The target was the NIF system FeS cluster assembly NifU N-terminal domain-containing protein from Thermodesulfobacteriota.

Target sequence: MVSNEQNENMENNGGDTEEKPFSAKVLHHVIEPTHLGEMDKPDGHAVITGPCGDTDEFFVRIFSSRIREIRFRPAGCFFTIAACDAVATMAEGRTVREGLRITQEAVIEYLGGLPDDHKHCALLAANTLHKALKAYIVRGTVL

Starting minibinder sequence: SEEERRREIAEIKRQMRKLRKRERRAEERLARRDISPRERRRTREQLRQVRMMLRYLRARLREAEA

Backbone model:
């Protein structure tokens, strides 16, 4: 009952996204988000409202060039919550540079897929984290 | 195993309780007359999503309990 008995399931992954409206990972992050909230005196902060009208807000605390704490506040659908909490989970404990490398595609892959009309939720979440990290870098760096 | 199945059933029920609470809150917001068109649209989408998730979990629960 280990993964090697499930090889045939891997063969189906590429063609079956339309029959599964959401993955177990999406469900987990909708039901049990662990990074919801705000942060007092964050080291980096950003808010972006996307073309869809959804708004994401990220707060980061940086220590030794690592993302020590991360929080978010979303205004959007449940896929927006899942995308933001996924981004926060992926970024926590990583370096600022590694956080800046989190892409829309990486978020979608981490979540096991998103419906086509909700893939923008992953992009907005990633971009808002990037903006928060860039705000930190600008504060600490003078040209 | 039977213990893994029991844990799965308990987890599904916990998830369903949380989603039913969100469903109720969304229904209550939609019943209000003072929400904005944008908030109403967002809440309708959330309600559709939570109901889809509940249908999925009900099917999993039936399968796990069989």

Every structure and binding outcome here was predicted by computer, and none was measured.

We began with M53L, on the binder's second helix, where methionine lay against the target's F22, L27 and V30. With this replacement, what we saw was far looser predicted binding. No reliable pose emerged, so we could only guess that branched leucine fitted this hydrophobic patch poorly. The starting design remained the parent, our best design so far.

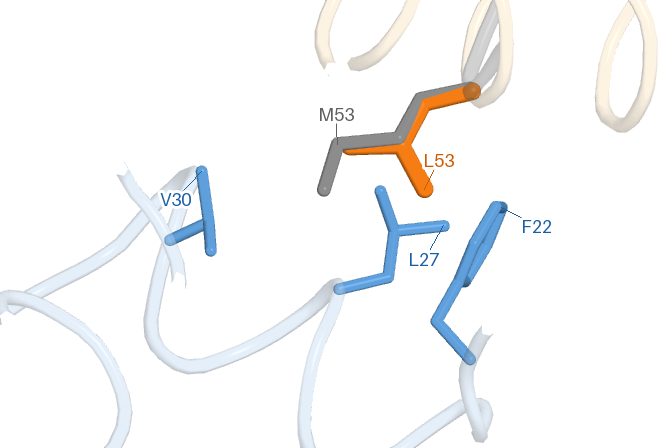
M53L laid onto the parent's pose near the target's F22, L27 and V30, with the old side chain gray, the new one orange and target residues blue. Only one of the repeated predictions is pictured each time, with dashes for its possible hydrogen bonds; the description keeps to bonds found in a majority of the models.

The second trial, M53F, offered an aromatic ring to those same target residues. The mutation greatly boosted predicted affinity. Phenylalanine kept methionine's contacts and also reached the target's F78, while the binder's M52 gained the target's F79. A broad ring probably filled the patch better, outweighing a lost hydrogen bond from the binder's E45 to the target's H118. This became the parent.

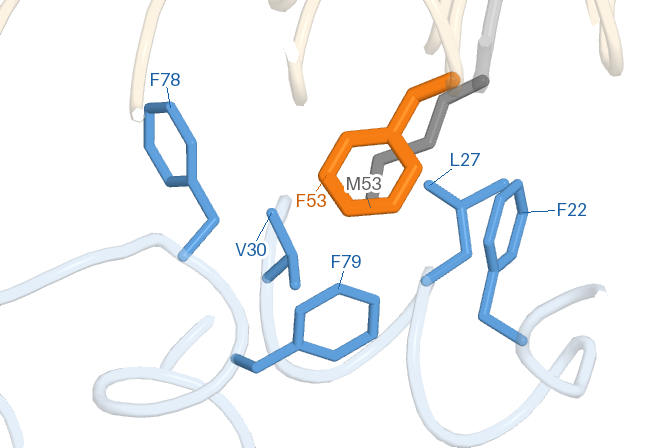
M53F with the target's F22, L27, V30, F78 and F79.

Next we paired R42I and Q49D, both on the second helix. R42 rested on the target's A75 and G76, while Q49 touched C77, F78 and F79 and hydrogen-bonded to H118 and the F78 backbone. With both replacements, the modelled binder held the target about as firmly. Isoleucine kept arginine's contacts, but the shorter aspartate lost C77 and H118. Either both changes were neutral or they cancelled, and we kept the parent.

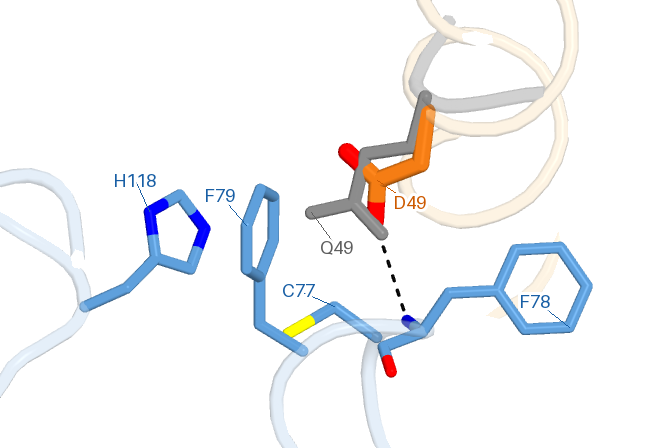
Q49D with the target's C77, F78, F79 and H118.

Then came R42I alone, again at the target's A75 and G76. In that event, affinity was predicted to increase. Isoleucine touched only G76, but the binder's R38 gained a hydrogen bond to the target's T55, and its Q46 reached C77. A compact hydrophobic group may have let the helix settle against this loop. R42I was carried forward, and its gain suggested that Q49D had been a cost.

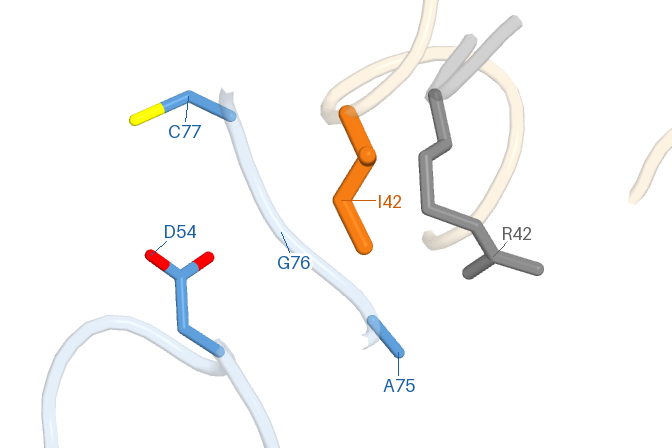
R42I with the target's D54, A75, G76 and C77.

On the first helix, Q15K replaced a glutamine lying against the target's I31. Given this change, the model expected essentially unaltered binding. Lysine touched I31 too, presumably because either side chain could supply a short hydrocarbon stretch. The parent stayed.

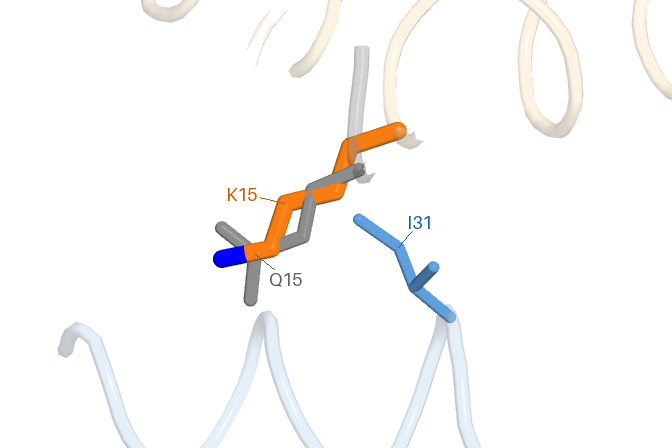
Q15K with the target's I31.

Q49N shortened the glutamine that spanned the target's C77, F78, F79 and H118. When we introduced it, we saw looser predicted binding. Asparagine kept F79 and the F78 backbone bond but, like aspartate, lost C77 and H118. Since the amide was retained, reach seemed to be what was missing. We kept Q49.

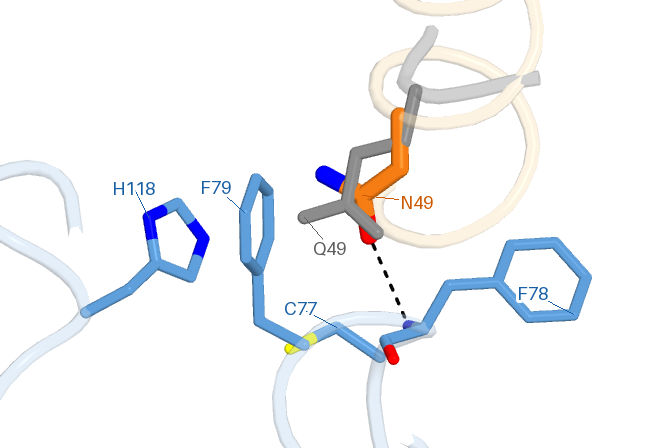
Q49N with the target's C77, F78, F79 and H118.

The seventh trial combined R14K and R22H on the first helix. R14 formed a salt bridge with the target's E32, and R22 touched F78 and hydrogen-bonded to the backbone of V30 and I31. Together, the mutations largely spared predicted affinity. Lysine only grazed E32, and histidine kept just F78, so those polar links appeared dispensable. Neither replacement was adopted.

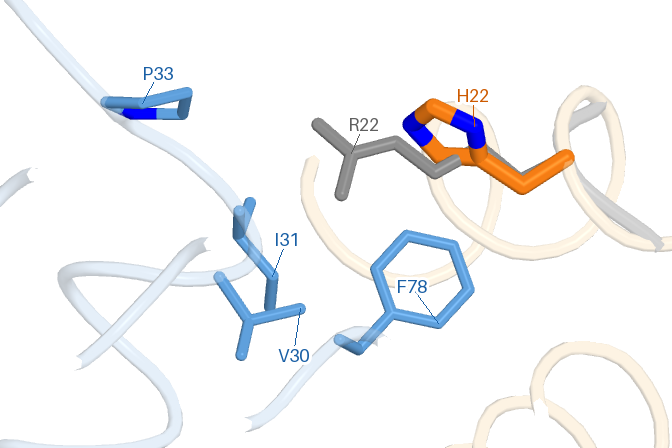
R22H with the target's V30, I31, P33 and F78.

F53L replaced the ring nestled among the target's F22, L27, V30 and F78. With leucine, the modelled binder held the target much less firmly. The new side chain missed V30 and F78, and the binder's Y56 and L57 both lost the target's L27. Leucine probably could not span the patch, so the parent kept F53.

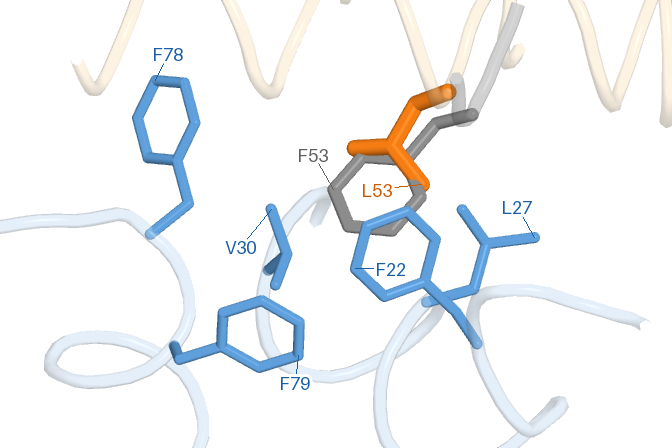
F53L with the target's F22, L27, V30, F78 and F79.

We next combined I42R, at the target's G76, with M52G, at a second-helix methionine touching the target's F22 and F79. In this case, affinity was expected to decrease sharply. Arginine still met G76, but glycine scarcely reached F22, and the binder's R38 lost its hydrogen bonds to the target's G53 and T55. Undoing R42I probably explained some of the loss. Glycine may have added to it by removing packing and weakening the helix, though it was never tried alone. Both were dropped.

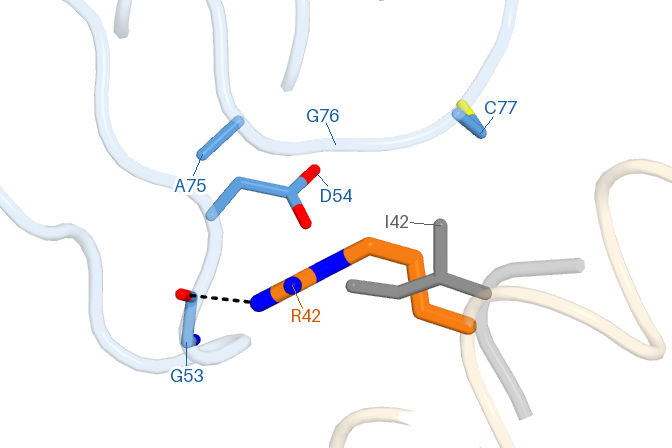
I42R with the target's G53, D54, A75, G76 and C77.

The tenth trial joined Q15N, beside the target's I31, with F53Y, in the patch of F22, L27, V30 and F78. Given the pair, the model expected much the same binding. The pose shifted, with asparagine on the target's L27 and tyrosine on P21, F22 and L27. A large aromatic ring seemed workable in more than one arrangement, although we could not assign the shift to either replacement. The parent stood.

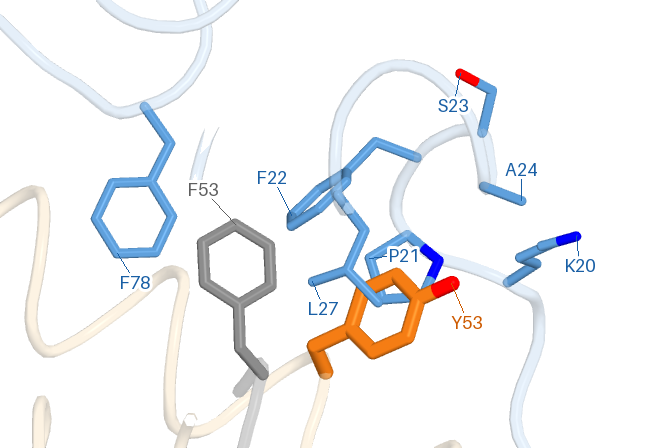
F53Y with the target's K20, P21, F22, S23, A24, L27 and F78.

Q46I changed a second-helix glutamine that hydrogen-bonded to the target's G76 backbone and leaned on C77 and F78. On introducing it, we saw far looser predicted binding. There was no trustworthy pose to inspect, but isoleucine has no side-chain hydrogen-bond donor and may have left that backbone unpartnered. It was discarded.

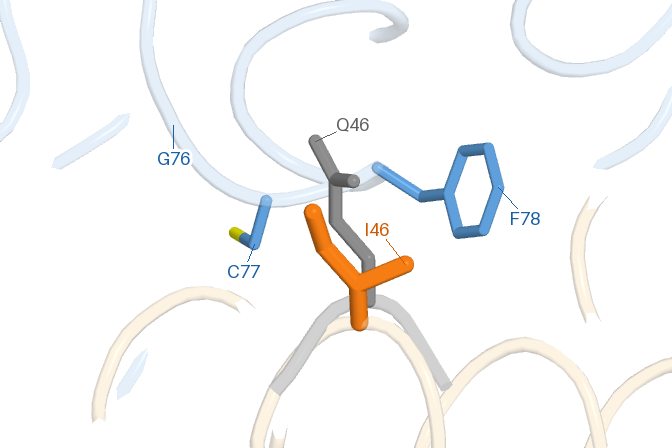
Q46I with the target's G76, C77 and F78.

Q49H put a ring where glutamine touched the target's C77 and F79 and bonded to H118 and the F78 backbone. The mutation severely compromised predicted affinity. Histidine touched all the same residues, yet the hydrogen bonds vanished and the pose moved. The rigid ring apparently could not place its polar atoms as glutamine did, and the parent was retained.

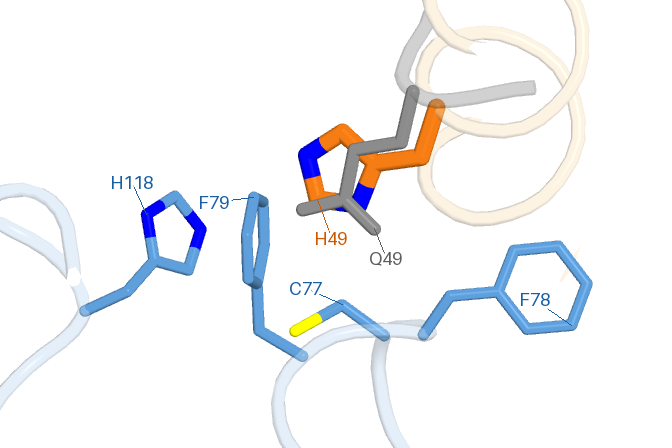
Q49H with the target's C77, F78, F79 and H118.

Next came R48N with F53H. R48, on the second helix, had no consistent target contact, whereas F53 sat on F22, L27, V30 and F78. With these replacements, the binder was predicted to hold the target far less firmly. No dependable pose was found. A smaller, polar ring in the hydrophobic patch was the likelier cause, but R48N could have contributed. We kept neither.

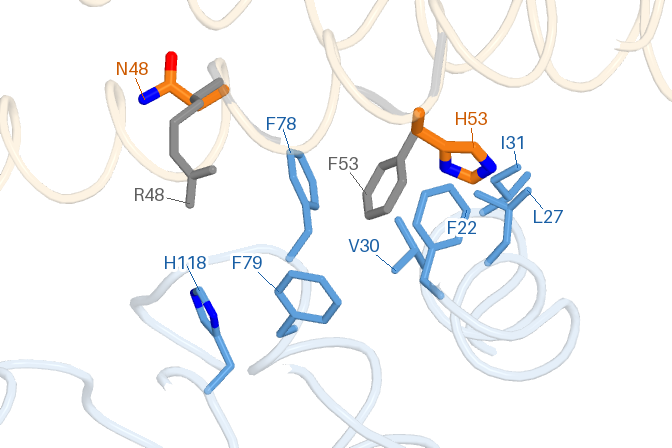
F53H and R48N laid onto the parent's pose, with the target's F22, L27, V30, I31, F78, F79 and H118.

R22W replaced the arginine that touched the target's F78 and bonded to the V30 and I31 backbone. In that event, affinity was expected to stay roughly put. Tryptophan packed against all of them, and the binder's K18 picked up a bond to the I31 backbone. These gains may have balanced arginine's lost bonds, or the position may simply have mattered little. The parent was unchanged.

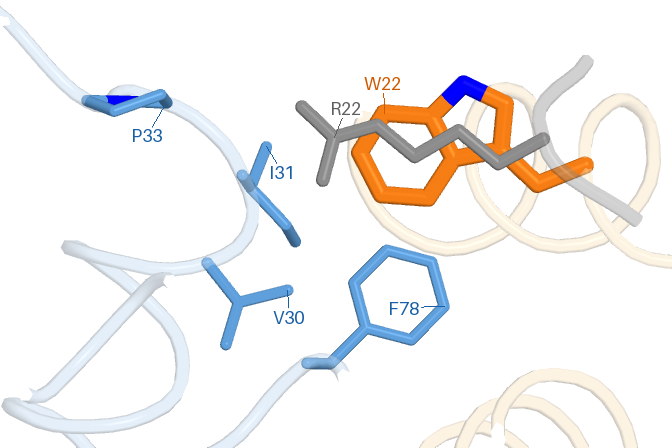
R22W with the target's V30, I31, P33 and F78.

I42V trimmed one carbon from the side chain resting on the target's G76. Given valine, the model expected diminished binding. The G76 contact survived, but the binder's R38 lost the target's T55 and its Q46 lost C77, the very links that had arrived with R42I. Isoleucine's extra bulk perhaps helped seat the helix, and we kept it.

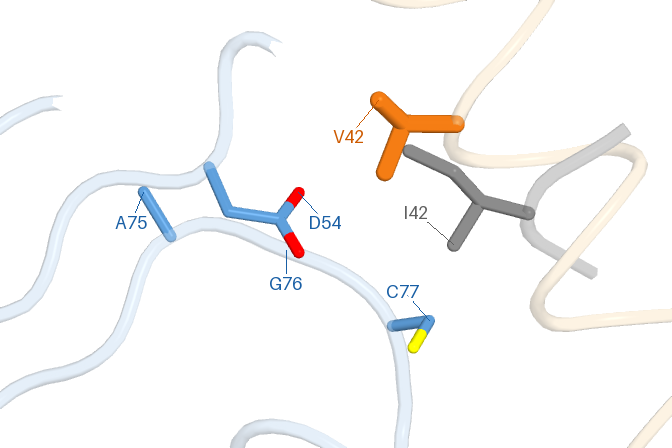
I42V with the target's D54, A75, G76 and C77.

Then we paired R38N and Q46R on the second helix. R38 hydrogen-bonded to the target's T55 and G53 backbone, while Q46 bonded to the G76 backbone and touched C77 and F78. When we introduced both, we saw tighter predicted binding. Asparagine gave up T55 but kept the G53 bond and packed there too. Arginine preserved glutamine's contacts, consistent with a need for a long hydrogen-bond donor. The binder's R41 also gained a salt bridge to the target's D54, which may have helped. Neither replacement could be credited alone, and both entered the new parent.

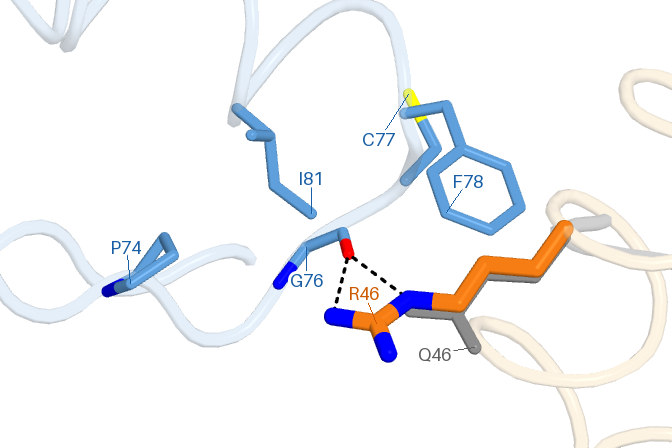
Q46R with the target's P74, G76, C77, F78 and I81.

R22L removed the arginine that lay on the target's I31 and F78 and bonded to the V30 and I31 backbone. This mutation left predicted affinity about the same. Leucine retained only F78, the one contact shared by every residue tried here, again suggesting that the backbone bonds were optional. The parent kept R22.

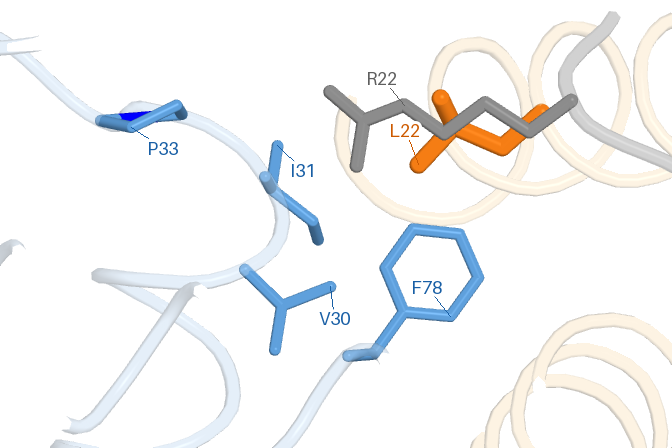
R22L with the target's V30, I31, P33 and F78.

F53M restored methionine where the ring met the target's F22, L27, V30 and F78. With it, the modelled binder held the target much less firmly. F78 was lost, as was the contact between the binder's M52 and the target's F79. This mirrored the second trial and suggested that the ring still mattered after the other changes. F53 stayed.

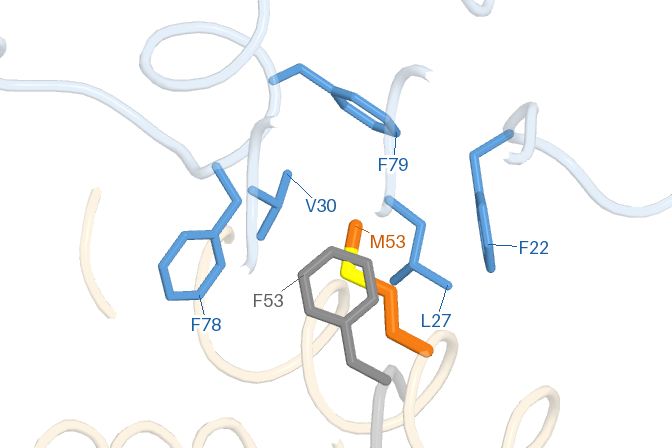
F53M with the target's F22, L27, V30, F78 and F79.

I42T placed a smaller, polar side chain where isoleucine touched the target's G76. In this case, affinity was predicted to decrease. Threonine still touched G76, so the contacts did not explain the loss, although, like valine, it offered less hydrophobic bulk. It was not adopted.

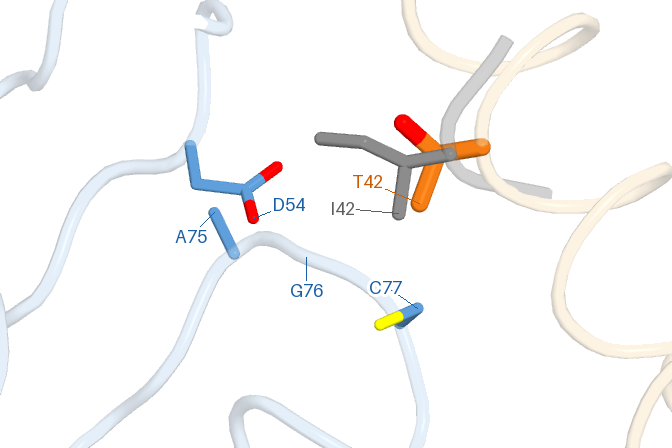
I42T with the target's D54, A75, G76 and C77.

The best design overall thus carried R38N, R42I, Q46R and M53F. It had a confidently modelled interface and far better predicted binding than the start.

Final sequence: SEEERRREIAEIKRQMRKLRKRERRAEERLARRDISPNERRITRERLRQVRMFLRYLRARLREAEA

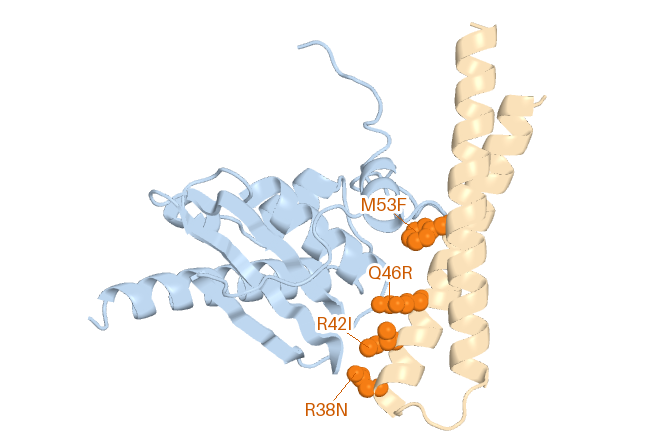
The whole final complex, with the target pale blue, the binder pale orange and side chains that differ from the start as orange spheres.

So what did this target want? The predictions favored a binder anchored by its second helix, above all by a large aromatic ring at position 53 against the target's F22, L27, V30 and F78. Phenylalanine had the clearest support, and tyrosine was tolerated alongside Q15N. At binder position 49 they favored glutamine, long and flexible enough to bond to both H118 and the F78 backbone. Position 46 suited a long donor for the target's G76 backbone, either glutamine or, better still when paired with N38, arginine. Position 42 preferred isoleucine against G76. On the first helix, positions 14, 15 and 22 accepted the replacements tried without gain.

The predictions argued against leucine or methionine at binder position 53, shorter side chains or histidine at 49, isoleucine at 46, and arginine, valine or threonine at 42. Histidine at 53 and glycine at 52 also looked worth avoiding, though each was seen only alongside another replacement.